The target is an alpha/beta fold hydrolase from Mogibacterium, possibly a single domain of it: MEKILSSVYEKDDIYLKYYEICSDNPPLVLIHAQGVDSESFFKVMPKLAKKYHVYAVDCYGHGGSLHDASKYNVVDIGNAVIDFIKNEIEKPVSLLGHSSGGLIAAYVASHSDLCLNLILEDSPFFSSQGKRRKSTFNFVDLSTICHEFLTQTETSDFVLYYF

The starting binder is an 85-residue minibinder: MSREERFREFVRLAFELLAAILDLLPDDYGPSVRMFASSLPDGRFSLTIILIPDDAEDPDPEDAEVIEIEFRDLAEIRERIRRLR

Predicted complex (target, then binder):
Amino acid sequence: MEKILSSVYEKDDIYLKYYEICSDNPPLVLIHAQGVDSESFFKVMPKLAKKYHVYAVDCYGHGGSLHDASKYNVVDIGNAVIDFIKNEIEKPVSLLGHSSGGLIAAYVASHSDLCLNLILEDSPFFSSQGKRRKSTFNFVDLSTICHEFLTQTETSDFVLYYF
Amino acid sequence: MSREERFREFVRLAFELLAAILDLLPDDYGPSVRMFASSLPDGRFSLTIILIPDDAEDPDPEDAEVIEIEFRDLAEIRERIRRLR
Repeated sequence: MEKILSSVYEKDDIYLKYYEICSDNPPLVLIHAQGVDSESFFKVMPKLAKKYHVYAVDCYGHGGSLHDASKYNVVDIGNAVIDFIKNEIEKPVSLLGHSSGGLIAAYVASHSDLCLNLILEDSPFFSSQGKRRKSTFNFVDLSTICHEFLTQTETSDFVLYYF
Repeated sequence: MSREERFREFVRLAFELLAAILDLLPDDYGPSVRMFASSLPDGRFSLTIILIPDDAEDPDPEDAEVIEIEFRDLAEIRERIRRLR
């Protein structure tokens, strides 16, 4: 089993903590849900590494990435991920967003020429046990919730919002 | 347009198509949604939308509504959106 490596991508005012399992396979970038970080992917990353050179990035306000509340929004986080893929990976990626991370992934795929496959998993690892709380885990509902979060306050830490 | 540039536009259209599909659902039907969008090597596009009933306690893959479409080009997905709206 390949070891999960941790690194930091730092350029200008971008500061992204990321993890990877290196391989000769095509790149896959994973973006976690609000309230957690890339460690939420650690159990599945070795399996994904059989087919991909796997990267998992911490969003701003989470894990080891930038903690600057003025940047806790889809655009700033998405642009940081775009810059990371462009300058660190330097080739087209498959991109996966889990839950609210799907909004970041959708932004990246629709605002750059860096993606050839997009996977949106609205709570894929928990939906079999989830109640319809009342639709908090479908893509449309999550997008609405994230939009309301982003329009109401910039001072909310992603971590505080879900914990 | 490069393959990547065409995929960027395809993603935007895929979200428009998803929205159009969701608008056709009953107001009391709120599915979980998974979406897979791919640029195929031959210049076509693949889109899979999986709608899983939220009320399913332990959803079976056979209970999901699966929409699988391959598009020859961007014009085909634009036409599909137009027909739904």

The site centres on the target's N117 to E121 strand, flanked by loops and a helical patch around A106, A109 and S110. The binder's first strand pairs with this stretch, with M35, A37 and S39 making backbone hydrogen bonds to target L120, L118 and L116. Its first helix lies alongside, presenting F7, V11 and F15. All structures and outcomes here come from a prediction model, not measurement, and real binding may differ.

The first step is E4M, and its predicted binding is level with the starting design, our running best. Binder E4, early in the first helix, rests against target P92, D113 and L116. Methionine reaches the same residues in a shifted pose, which suggests the negative charge is dispensable here. E4 stays.

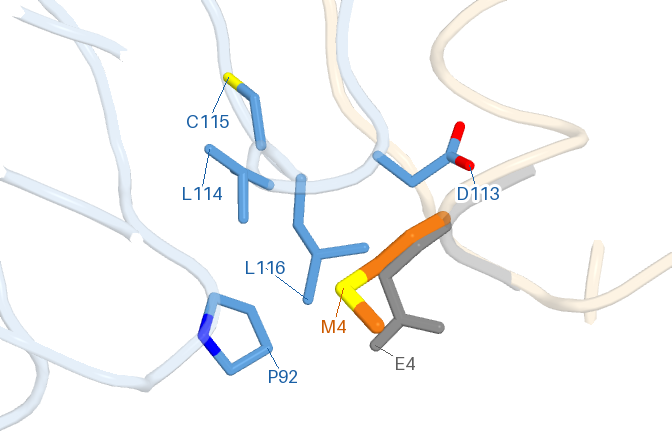
E4M beside target P92, D113 and L116, with the old side chain gray, the new one orange and target residues blue. Only one of the repeated predictions is pictured each time, with dashes for its possible hydrogen bonds; the text goes by what most predictions agree on, which may be fewer bonds.

Next come F7A, R12G and L22A, which the model says likely diminish binding greatly. It cannot place this variant reliably. In the running best, F7 nestles against target C115 through L118, R12 hydrogen-bonds to the backbone of target S110, and L22 has no lasting contact. Losing the ring and the hydrogen bond could both matter, as could putting flexible glycine in a helix.

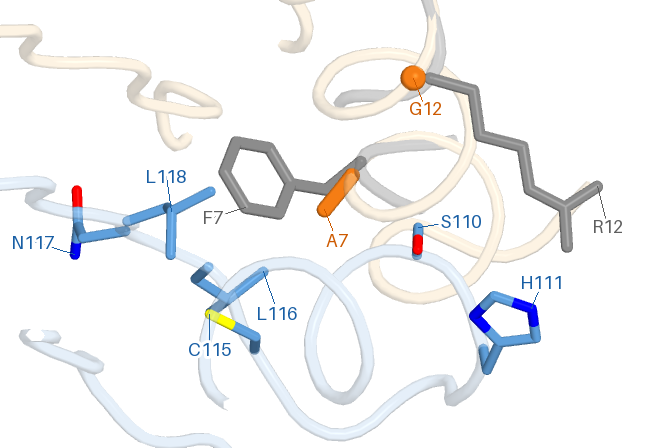
F7A and R12G near target S110, H111 and C115 through L118.

R3G, V33I and F36E together are a probable impairment. Glycine gives up most of R3's contact with target L116. I33 gains a backbone hydrogen bond to target D122 and packing against F126, while E36 still meets target I119, now setting a charge against a hydrocarbon. As the pose moves, binder L18 finds F126 and binder F15 loses L118. The losses seem to outweigh the gains, and the set is dropped.

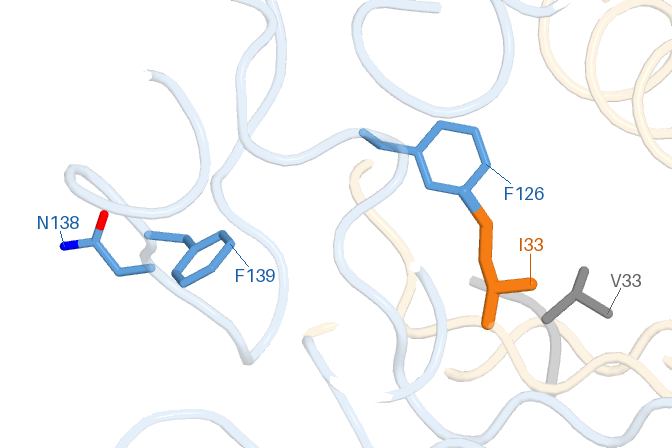
V33I with target F126, N138 and F139.

For E5R, S39T and E57K, the predicted call is no real change. R5 replaces a like-charge encounter with target D113 by a salt bridge. T39 keeps the backbone bond to target L116 but loses serine's packing there, and K57 gives up a faint touch on target Q129. The salt bridge may be worth little, or the other mutations may cancel it. None is kept.

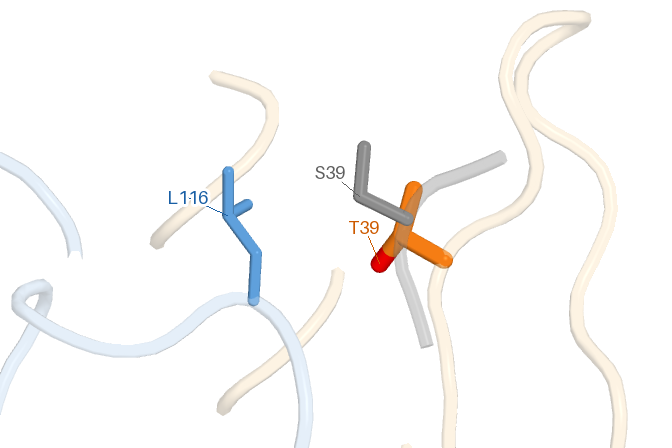
S39T next to target L116.

With F7I, D54W and P59S, modelled binding falls far below the running best, and no dependable pose emerges. D54 only grazes target G130, and P59 has no regular partner, so F7 is the natural suspect. Branched isoleucine may not cover C115 through L118 as the flat ring does, though the loop mutations could also disturb the binder's fold.

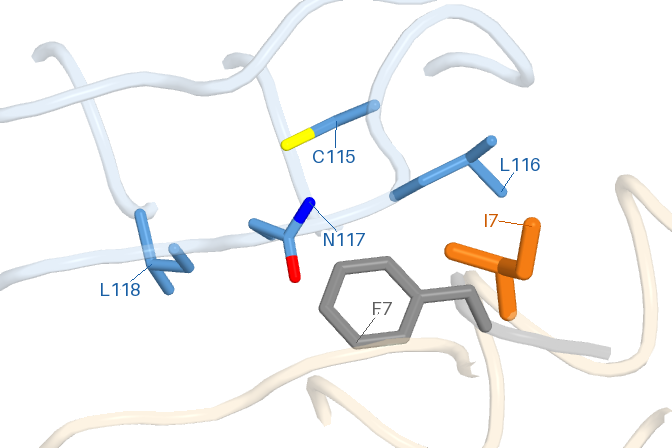
F7I against target C115 through L118.

R34S, by the model's account, likely enhances binding. In the binder's pairing strand, R34 lies against target E121 and forms a salt bridge with it. Serine instead hydrogen-bonds to the backbone of target D122, and the pose adjusts. A short polar side chain may let the strands settle together better than a long, flexible arginine does. This becomes the running best.

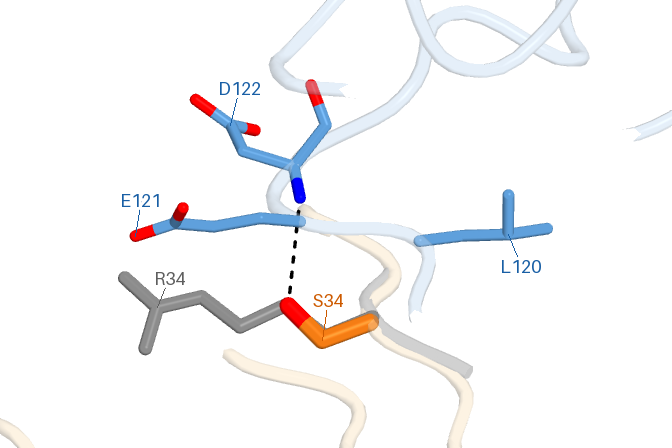
R34S beside target L120, E121 and D122.

A37S is a probable impairment, and a large one: the complex is no longer predicted with confidence. A37 pairs with target L118 through its backbone, which serine could do too, so that bond does not explain the result. Perhaps the added hydroxyl lands in a tight, nonpolar spot with no partner. A37 stays.

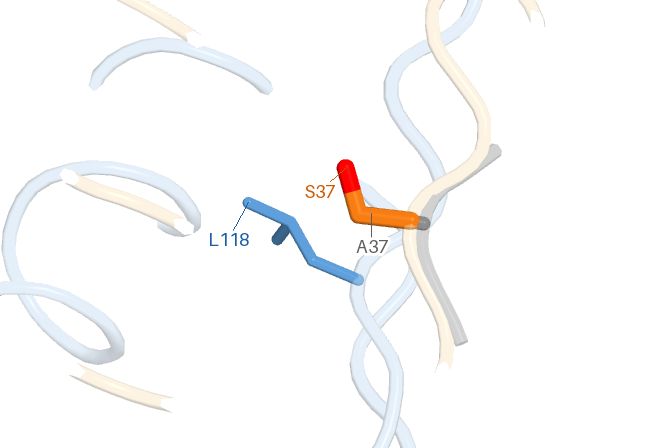
A37S opposite target L118.

The prediction for E16F, Y29R and S39W is much weaker binding, with no trustworthy placement. Neither E16 in the helix nor Y29 in the following loop has a consistent target contact, whereas S39 both bonds to and leans on target L116. Threonine was tolerated there in an earlier set, but tryptophan may be too bulky for the strands to pair.

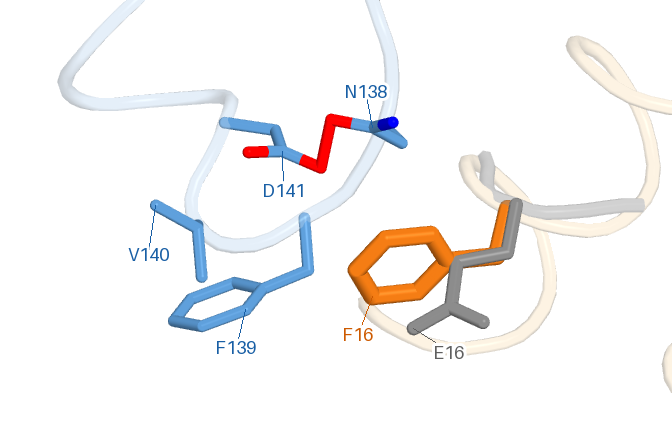
E16F near target N138 through D141.

V11F, L22I and D23I bring a steep predicted loss against the running best and leave the pose unresolved. V11 fits among target A109, S110 and L118, where a phenyl ring plausibly has too little room. L22, which now rests on target F126, changes shape too, and D23, with no steady partner, turns hydrophobic. The blame cannot be divided among them.

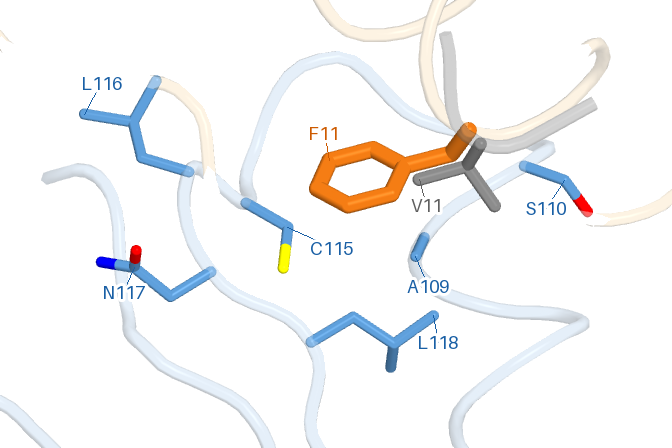
V11F among target A109, S110 and L118.

The model expects R3E, E4K and F36Q to diminish binding sharply. E3 still touches target L116, but K4 loses it, keeping P92 and D113. Q36 stays on target I119 and adds a hydrogen bond to N117. In the altered pose, binder E5 slips off D113 and binder F7 off L118. Looser helix packing may cost more than the new bond returns.

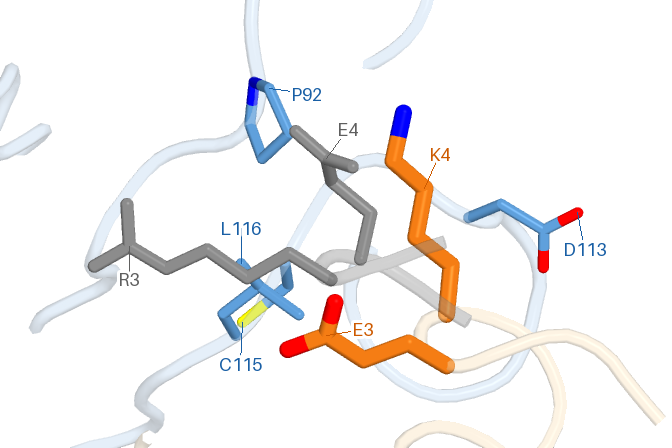
R3E and E4K near target P92, D113, C115 and L116.

Y29E is a probable wash. Neither tyrosine nor glutamate holds a contact from this binder loop, so although the pose shifts, the side chain seems to matter little. Y29 stays.

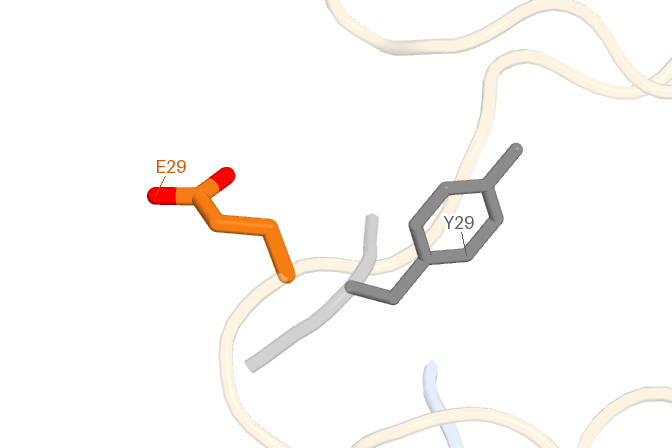
Y29E, with no target residue close enough to be drawn.

For F15Y, L18S and A37S, the predicted call is a heavy loss, with no reliable complex. F15 sits against target A106, L118, L120 and F125, a greasy setting for tyrosine's hydroxyl, while L18 has no stable contact. But A37S, opposite target L118, had this effect alone, so the step says little about the other two.

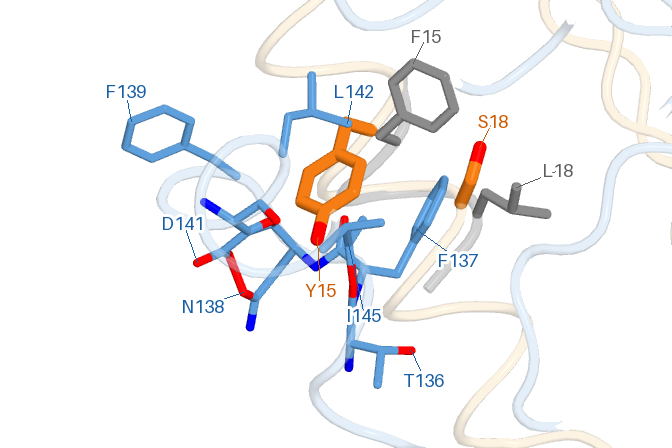
F15Y and L18S near target T136 through F139, D141, L142 and I145.

Computed binding for F7A, R12Q and A19P lands far below the running best, again without a credible pose. The ring against target C115 through L118 is gone, and glutamine may not reproduce R12's hydrogen bond and packing at target S110. A19 has no regular target contact, but proline there could break the helix.

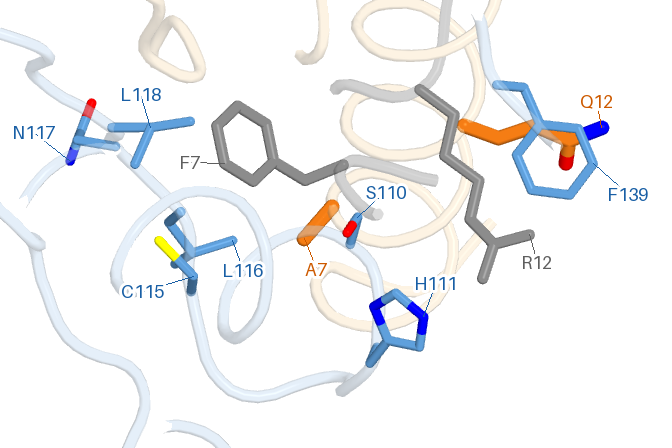
F7A and R12Q near target S110, H111 and C115 through L118.

According to the model, D27E, P31V and F36L likely enhance binding. E27, in a binder loop, now brushes target K131. V31 packs against target F126, which proline did not, and binder V33 joins it. L36 keeps the contact with target I119 and, unlike the glutamate and glutamine tried earlier, remains nonpolar. The extra hydrophobic contact may explain the gain, though no mutation is tested alone. All three join the running best.

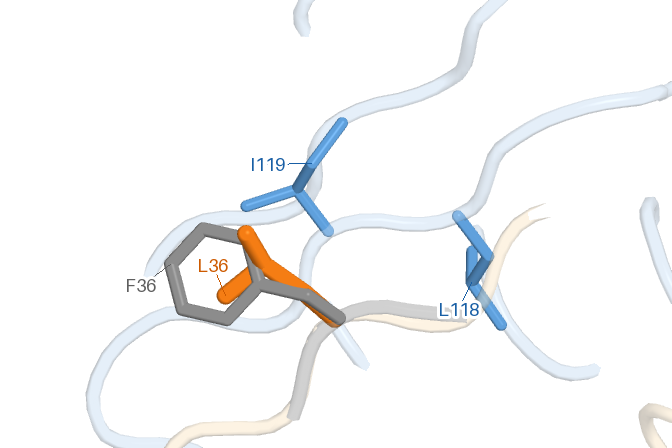
F36L beside target L118 and I119.

F15L, G30E and S38N make a probable improvement. L15 keeps the ring's most recent contacts with target A106 and F139 but lets go of L120 and F125. E30 skims target R132, where glycine skimmed F126, and N38 trades serine's hydrogen bond to target N117 for packing. Binder R8 gains target S112, while V31 and V33 leave F126. These contacts do not readily explain the gain, and all three mutations are carried forward.

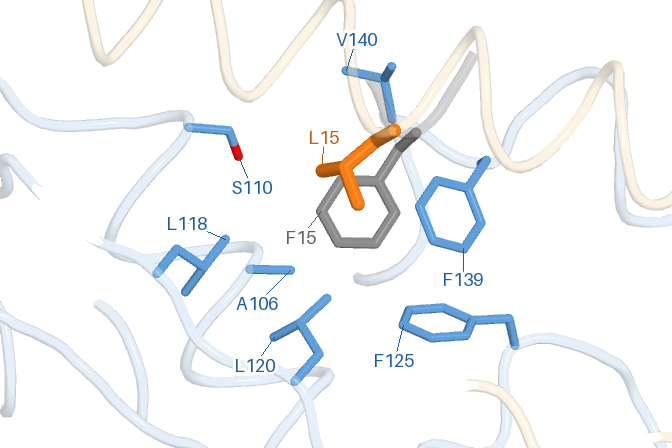
F15L among target A106, L120, F125 and F139.

That variant is the overall best, with a confidently modelled interface and predicted binding far better than the start. It carries F15L, D27E, G30E, P31V, R34S, F36L and S38N: MSREERFREFVRLALELLAAILDLLPEDYEVSVSMLANSLPDGRFSLTIILIPDDAEDPDPEDAEVIEIEFRDLAEIRERIRRLR

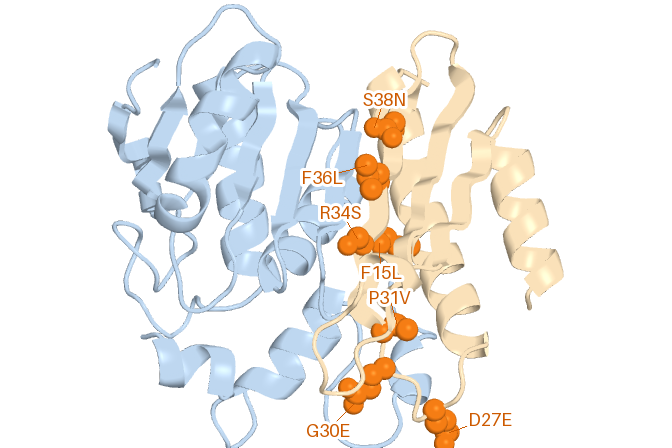
The whole final complex, with the target pale blue, the binder pale orange and side chains that differ from the start as orange spheres.

For this target, the predictions favor a binder strand paired along L116 to S123, through the backbones of binder V33, M35, A37 and S39. The clearest preferences, each tested alone, are serine over arginine at binder position 34 and alanine over serine at 37. Grouped mutations point more tentatively to a nonpolar side chain at 36, facing target I119, and a small one at 39. Beyond the strand, the backbones of binder P26 and Y29 hydrogen-bond to target R132.

On the binder helix, the predictions favor keeping F7 against target C115 through L118, compact V11 by A109, and R12 at S110, with leucine at 15 against A106 and F139. Binder R8 holds a salt bridge to target D113 and L18 rests on F125, though neither is tested alone. The things to avoid appear to be bulk at 11 or 39, loss of the ring at 7, polar groups at 36 or 37, and glycine or proline in mid-helix. A salt bridge is no guarantee of better predicted binding here, where close backbone pairing and well-fitted nonpolar side chains seem to count for more.